Side-chain substitutions in a minibinder against acylphosphatase

A proline flanked by serines sits in a surface loop of the acylphosphatase from Carnobacteriaceae, its rigid ring offering a small nonpolar platform. Together with a glycine-rich loop and an adjacent helix, it forms the site addressed here by a helical minibinder of 69 residues. All structures and outcomes below are computed predictions, and no affinity is measured.

Target sequence: MKTVILVATGRVQGVGFRYMTKYRADLLKIYGIVKNQEDGTVYIEANGPEEKLNRFIEVVRASPSPSGNVTHLEVIENPAIKLRDKFTITD

Starting binder sequence: SEEAWEEMIRVMAGFVAEEIKKKGMEPTRENVLKTLYELVDGGEALEQFFKNYAEQIKKLAEETLKILQ

The predicted pose of the binder on its target:
């Protein structure tokens, strides 16, 4: 079980990014949250098996939305985040 | 790509339809577009998105109404 925080910078708000992220997380059985931040970035917490989580990170890096573009992705392994059993969009 | 857009249209239509059902809204094009606007929450960037992708948004609305039949 691996836990990460992701912060995506770029054209990531108003482009369906959070919803497509949830869709891809659900397919991979990755759990966590995704939300828009006031600074224009998208914040993600994610937990799951390492192989699937690494694949999810690359999905986010490549932008899960065809109208979005990720110019920078910060990846922080953080064992202190809450482990979840579903992936949700939150405010 | 065209395939990535078709997938996004199908996925987003599902989310919009689910929200419309949850709120008990009438399944109209106007309500579909209002709901999409609220879900993607992009402010001014969202207005440009609707303008730039008008045809894709039209297809999304059609797919959503189909789901709600």
């Amino acid at each position: 079980m691996k836990t990460v925080i992701l912060v995506a910078t770029g054209r990531v708000q108003g482009v369906g990014f959070r919803y497509m992220t949830k869709y891809r997380a659900d397919l991979l059985k990755i759990y966590g949250i995704v939300k828009n931040q006031e600074d224009g970035t998208v914040y993600i917490e994610a937990n799951g098996p390492e192989e699937k989580l690494n694949r999810f990170i690359e999905v986010v890096r490549a932008s899960p939305s065809p109208s979005g573009n990720v110019t920078h992705l910060e990846v922080i392994e953080n064992p202190a985040i809450k482990l979840r059993d579903k992936f949700t969009i939150t405010d | 790509s065209e395939e990535a857009w078709e997938e996004m249209i199908r996925v987003m239509a599902g989310f919009v339809a689910e929200e419309i059902k949850k709120k008990g809204m009438e399944p109209t094009r106007e309500n579909v577009l209002k709901t999409l606007y609220e879900l993607v929450d992009g402010g001014e960037a969202l207005e440009q998105f609707f303008k730039n992708y008008a045809e894709q948004i039209k297809k999304l609305a059609e797919e959503t109404l189909k789901i709600l039949q």

The binder's helix 1 lies across that proline, Pro66, and the target helix bearing Tyr19, Met20 and Tyr23. Binder helices 2 and 3 approach Gly14 and Val15 in the glycine-rich loop. Each mutant is made from, and compared with, the best design so far, called the template.

The first mutant combines V11I and F15Y in helix 1. Val11 rests against the target's Met20 and Tyr23, and Phe15 against Tyr19 and Lys22. This variant is predicted to lose much of its affinity. No reliable bound arrangement emerges, so there are no new contacts to inspect. Both substitutions add bulk and may crowd the target helix, but their effects cannot be separated.

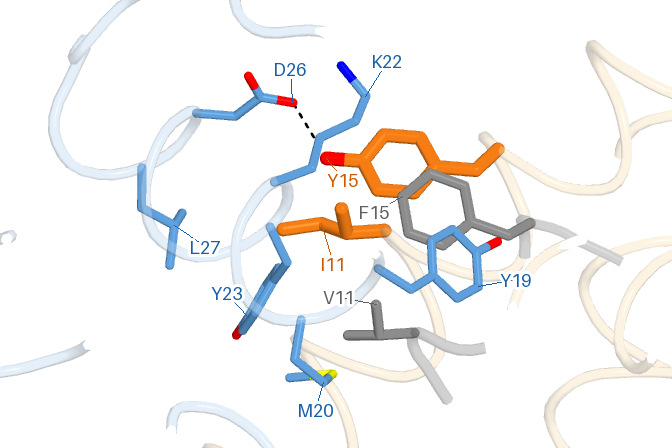
V11I and F15Y near target Tyr19, Met20, Lys22 and Tyr23, with old side chains gray, new ones orange and target residues blue. Only one of the repeated predictions is pictured each time, with dashes for its possible hydrogen bonds; a bond that most other predictions lack is treated as absent in the text.

M8Y replaces a helix 1 methionine that touches the target's Met20, Ser65 and Pro66. When it is introduced into the template, predicted binding improves. Tyr8 keeps those contacts, reaches Val15 and forms a hydrogen bond to its backbone. The ring probably fills the space between the target loops while the hydroxyl anchors its tip. This mutant becomes the template.

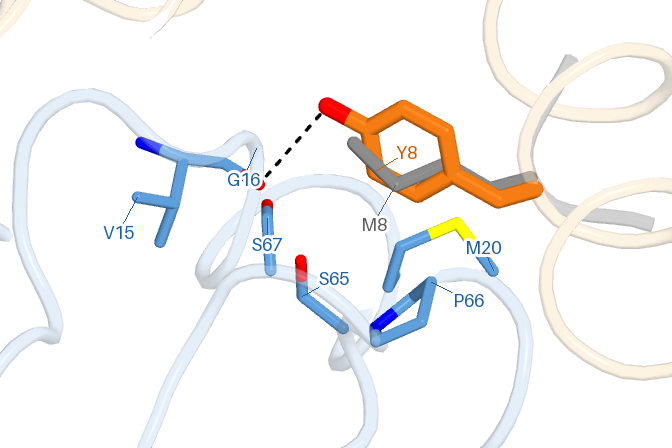
M8Y among target Val15, Met20, Ser65 and Pro66.

F49M and I67L come together. Phe49, in helix 3, contacts the target's Val15 and Ser67, whereas Ile67, in helix 4, has no lasting target contact. The pair produces much tighter modelled binding. Met49 touches only Ser67, and Leu67 stays off the interface. Elsewhere, binder Asp41 gains a salt bridge to target Arg18, and binder Val40 meets target Gly16 while losing a backbone hydrogen bond to Arg18. A flexible methionine may let the binder settle differently, though Leu67 could also act through the fold. Both substitutions are carried forward.

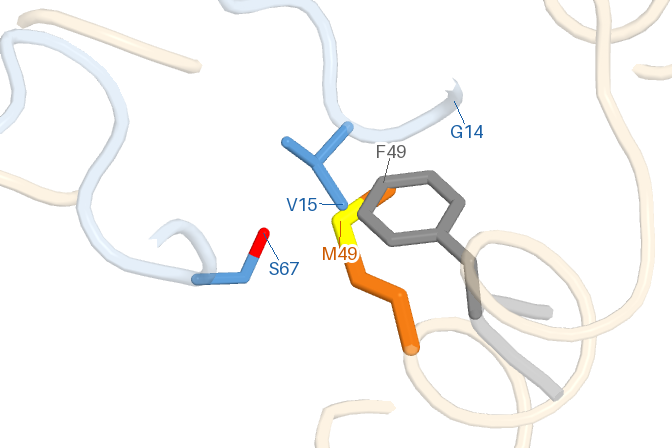
F49M beside target Gly14, Val15 and Ser67.

E19D shortens a helix 1 glutamate that makes no persistent contact with the target. The variant is predicted to keep about the same affinity. Asp19 also lacks a target partner and preserves the charge, which probably explains the indifference. The template retains Glu19.

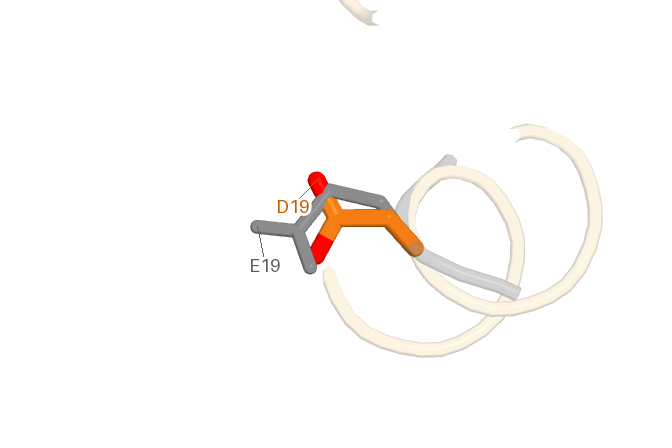
E19D, with no target residue near enough to be drawn.

Y8I exchanges the tyrosine that bonds to the target's Val15 backbone and lies against Met20, Ser65 and Pro66. With this substitution in the template, computed binding declines sharply, and the binder can no longer be placed with confidence. Isoleucine is shorter, branches close to the backbone and has no hydroxyl, so hydrophobicity alone appears insufficient here. Tyr8 stays.

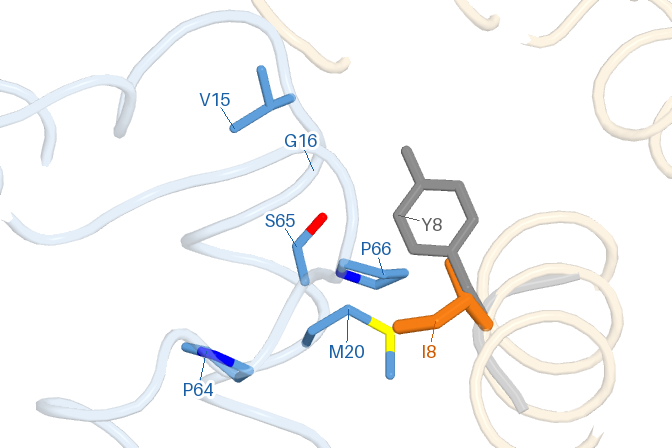
Y8I among target Val15, Met20, Ser65 and Pro66.

V40A trims a helix 2 valine that touches the target's Gly14 and Gly16 and shares a main-chain hydrogen bond with Gly14. The result is weaker predicted binding. Ala40 preserves the Gly14 interactions but misses Gly16, and the salt bridge from binder Asp41 to target Arg18 disappears. Glycines leave their backbone exposed, and alanine probably covers it less well, without enough compensation nearby. Val40 is kept.

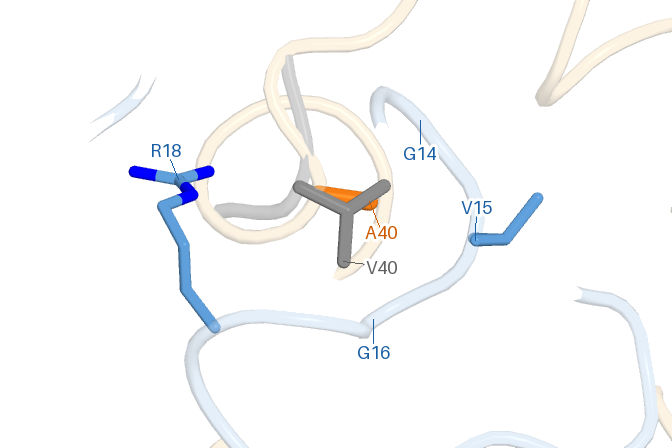
V40A against target Gly14, Val15, Gly16 and Arg18.

A4L and L46T alter separate parts of the interface. Ala4, in helix 1, only grazes target Pro66, and Leu46, in helix 3, is similarly marginal at target Gly14. The double mutant gains predicted affinity. Leu4 now rests on Pro66, and Thr46 forms a hydrogen bond to the Gly14 backbone, although binder Asp41 gives up its salt bridge. Either added nonpolar contact or a hydroxyl suited to exposed backbone could account for the gain. Both substitutions enter the template.

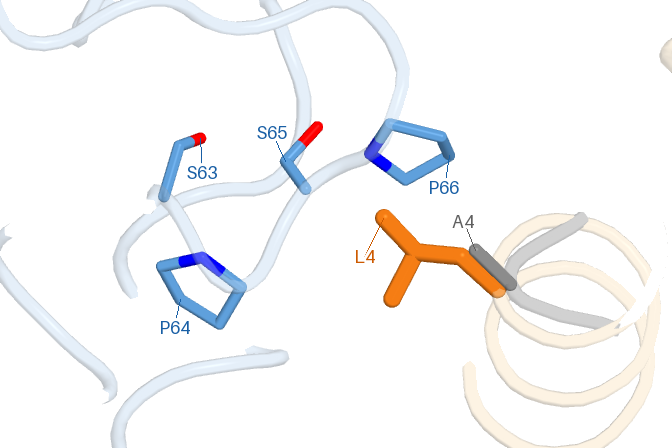
A4L beside the target loop from Ser63 to Pro66.

L4Y and M49Y place tyrosines where Leu4 touches target Pro66 and where Met49, in this template, touches target Val15 and Ser67. When they are introduced, modelled binding declines steeply. Tyr4 bonds to the Ser63 backbone and spreads over Pro64, Ser65 and Pro66, while Tyr49 keeps the methionine's partners. However, binder Tyr8 no longer nestles against Val15, and binder Glu7 loses a salt bridge to target Arg24. The larger rings may displace their neighbours, so new local contacts need not mean a better interface. Neither is adopted.

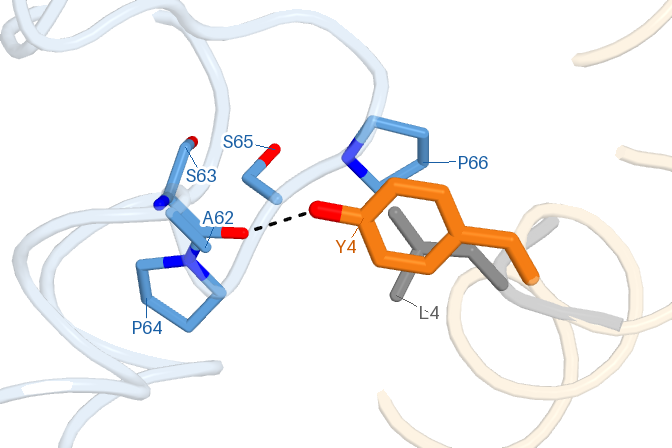
L4Y beside target Ser63, Pro64, Ser65 and Pro66.

E7L removes the charge of a helix 1 glutamate that pairs with target Arg24 and lies along Met20 and Tyr23. What it produces is essentially unaltered predicted binding. Leu7 maintains the contacts with Met20 and Tyr23 but cannot form the salt bridge. That ion pair may be worth little, as is common where water competes for the charges. The template is unchanged.

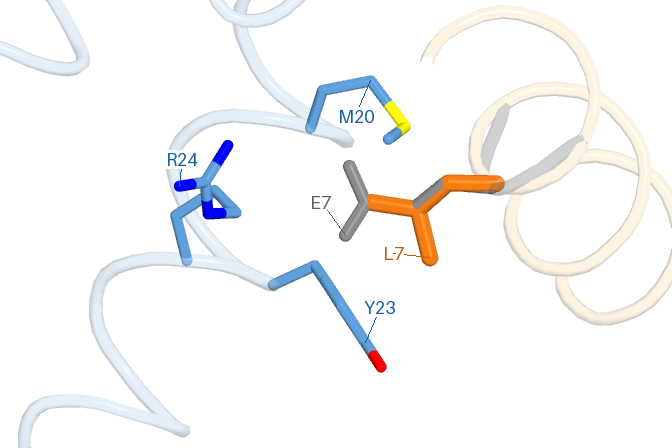
E7L facing target Met20, Tyr23 and Arg24.

D41Q and Y53L both fall in binder loops. Asp41 at this stage forms a hydrogen bond to target Asn36, and Tyr53 leans on target Ser67. The mutant is expected to lose a great deal of affinity. Gln41 merely brushes target Arg18, Leu53 has no stable partner, and binder Leu4 and Glu7 also shed contacts. Such scattered losses suggest a shift of the whole binder, which cannot be assigned to either substitution alone. Both are set aside.

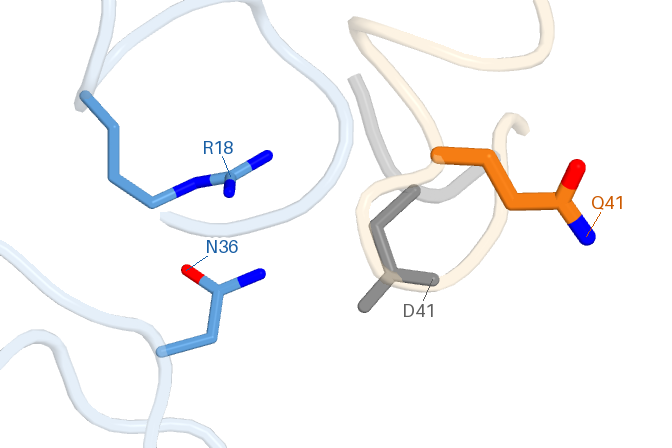
D41Q near target Arg18 and Asn36.

L4A and K58E return the leucine on target Pro66 to alanine and reverse the charge of a helix 4 lysine outside the interface. With both in place, computed binding holds steady. Ala4 scarcely reaches Pro66, and Glu58 finds no target partner. Unless Glu58 conceals a loss, Leu4 is dispensable, which points to Thr46 as the likelier source of the earlier gain. The template keeps Leu4 and Lys58.

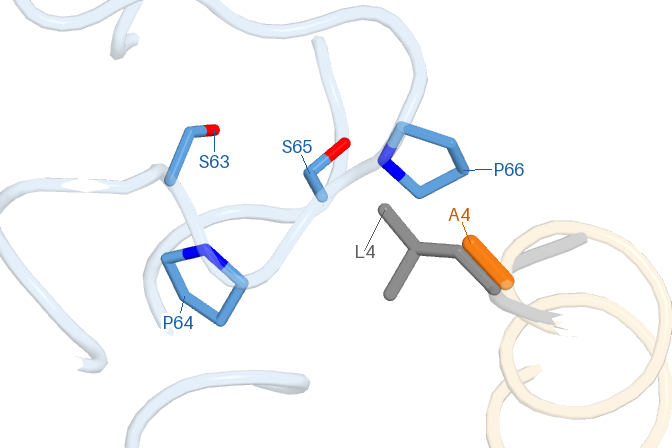
L4A beside the target loop from Ser63 to Pro66.

R10I replaces a helix 1 arginine that donates a hydrogen bond to target Tyr23. The substitution leaves predicted binding about where it was. Ile10 makes no sustained target contact, so the lost bond, made by a long and mobile side chain, seems to contribute little. Arg10 remains.

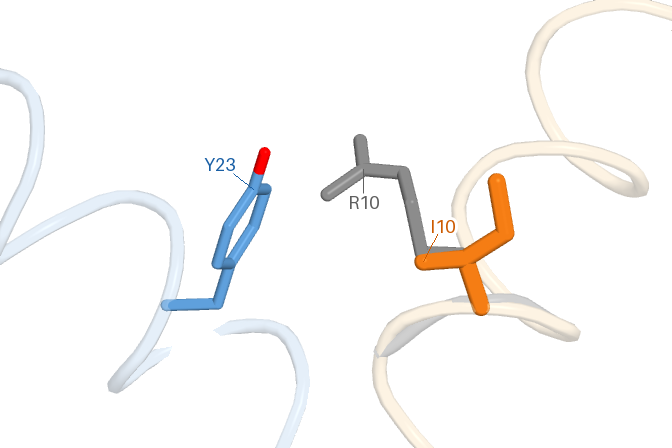
R10I near target Tyr23.

W5Y and G14P both lie in helix 1. Trp5 covers the target's Pro66 and Ser67, while the binder's own Gly14 has no regular target contact. This variant loses affinity in the prediction. Tyr5 still meets Pro66 and bonds to Ser67, and Pro14 stays clear of the target, but binder Glu7, Tyr8 and Met12 all lose some contact. Proline lacks the amide hydrogen that a helix needs and may distort helix 1, although the smaller ring at position 5 could also matter. Neither substitution is kept.

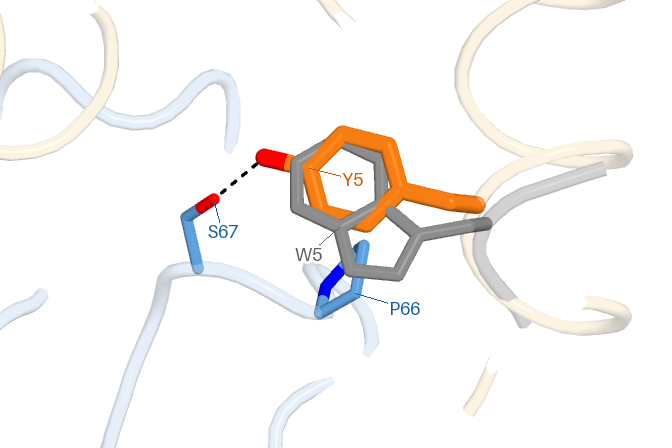
W5Y against target Pro66 and Ser67.

V40A is next paired with A45E. Val40 covers target Gly14 and Gly16, while Ala45, in helix 3, skims target Arg11, Gln13, Gly14 and Val15. When the pair is introduced, modelled binding stays level. Ala40 retains only its main-chain bond, but Glu45 lies against Arg11 and Gly14, binder Thr46 adds a main-chain bond to Gly14, and binder Asp41 pairs again with target Arg18. These gains may offset the cost seen with V40A alone, though the template has also changed since then. The pair is not carried forward.

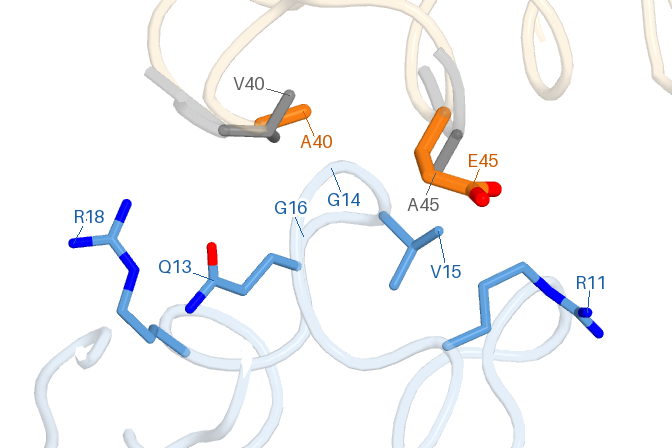
V40A and A45E around target Arg11, Gly14, Gly16 and Arg18.

E7D shortens the glutamate that reaches the target's Met20, Tyr23 and Arg24. It yields much the same computed binding. Asp7 touches only Tyr23 and forms no salt bridge. Taken with E7L, this suggests that position 7 tolerates changes in both length and charge. Glu7 stays in the template.

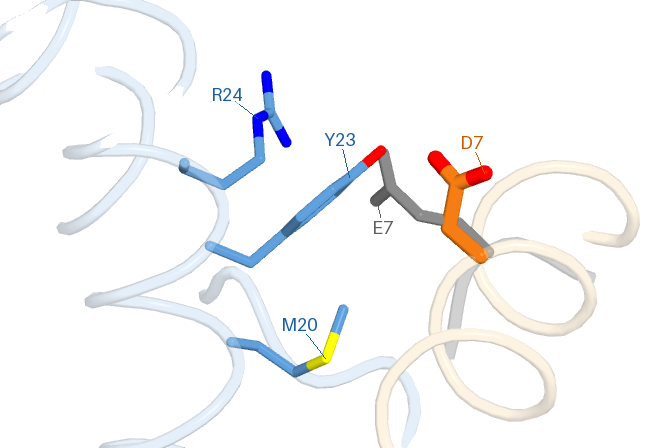
E7D facing target Met20, Tyr23 and Arg24.

Y8F removes the hydroxyl that bonds to the target's Val15 backbone, and V40P accompanies it, replacing the valine over target Gly14 and Gly16. The mutant is predicted to lose affinity. Phe8 holds Met20 and Pro66 but releases Val15 and Ser65, while Pro40 keeps the Gly14 interactions and loses Gly16. The result fits a useful role for the hydroxyl, but poorer coverage of the glycine-rich loop could equally explain it. The template stands.

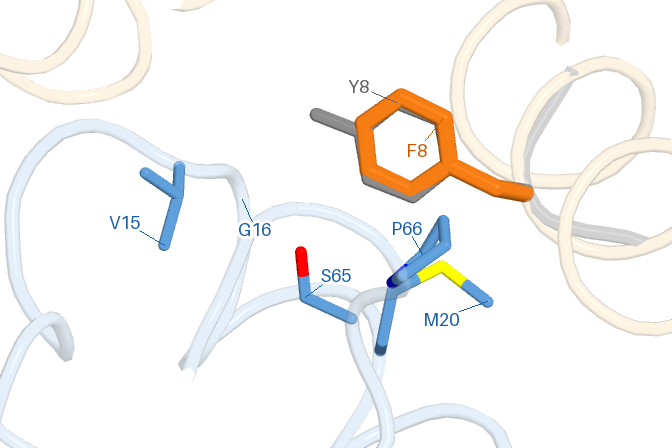
Y8F among target Val15, Met20, Ser65 and Pro66.

L39F and V40R enlarge neighbours in helix 2. Leu39 touches target Tyr19 and uses its own backbone to bond to Arg18 and Tyr19, while Val40 sits on the target's glycines. With these substitutions, predicted binding falls heavily. Phe39 loses the bond to Tyr19, and Arg40, though still touching Gly14, loses both the main-chain bond and Gly16. Bulkier side chains probably hold the binder backbone too far from its partners. Neither is retained.

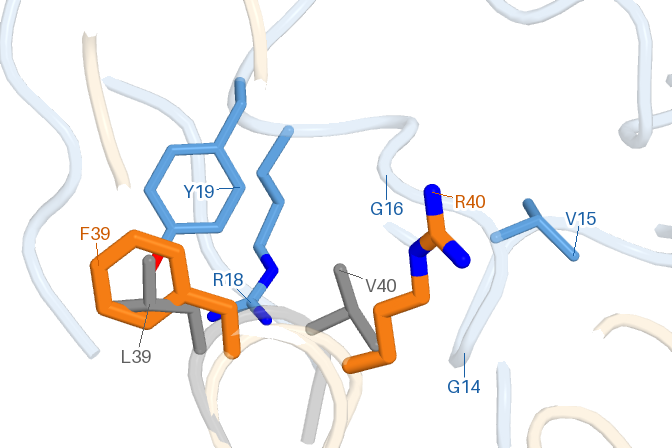
L39F and V40R near target Gly14, Gly16, Arg18 and Tyr19.

M12H and L39Y change residues that share target Tyr19. Met12, in helix 1, also touches target Met20, and the Leu39 backbone bonds to Arg18 and Tyr19. Together they produce far weaker modelled binding. His12 contacts only Met20, and Tyr39 stays on Tyr19 but loses the bond to Arg18. Rigid, more polar rings may fit around Tyr19 less well than aliphatic chains do, although the share of each is unknown. The template is again unchanged.

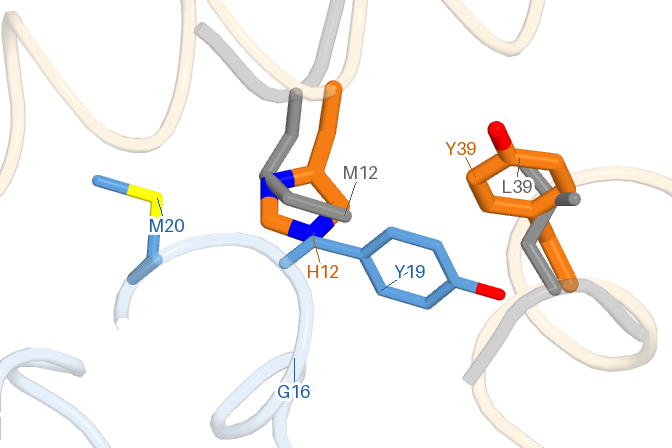
M12H and L39Y around target Gly16, Tyr19 and Met20.

The best design overall carries A4L, M8Y, L46T, F49M and I67L. Its interface is confidently modelled, and its predicted binding is far better than that of the starting binder.

Final binder sequence: SEELWEEYIRVMAGFVAEEIKKKGMEPTRENVLKTLYELVDGGEATEQMFKNYAEQIKKLAEETLKLLQ

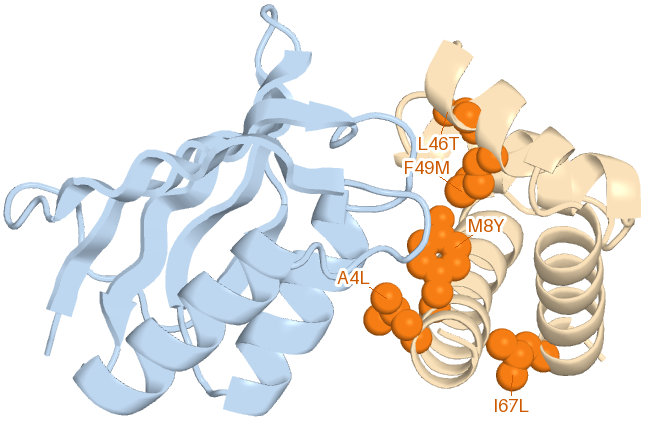
The final complex, with the target pale blue, the binder pale orange and side chains that differ from the start as orange spheres.

Against this target, the predictions favor a tyrosine at binder position 8, with its ring against the target's Met20 and Pro66 and its hydroxyl at the Val15 backbone. They also favor a close approach to the glycine-rich loop and the start of the target helix, with binder Leu39 and Val40 making backbone hydrogen bonds and a small polar residue, Thr46, meeting target Gly14. On the less direct evidence of paired substitutions, they favor nonpolar Val11, Met12 and Phe15 along the target helix, flexible Met49 and aromatic Trp5 and Tyr53 near target Ser67, and Asp41 within reach of target Arg18 or Asn36.

Binder positions 7, 10, 19 and 58 appear tolerant of the substitutions tried, and position 4 accepts alanine or leucine. The predictions disfavor isoleucine at position 8 and an uncompensated alanine at position 40. With the same caution about pairs, they argue against extra bulk at positions 11, 15, 39 and 40, aromatic rings at positions 4 and 49, histidine at position 12, and proline within the helices that meet the target.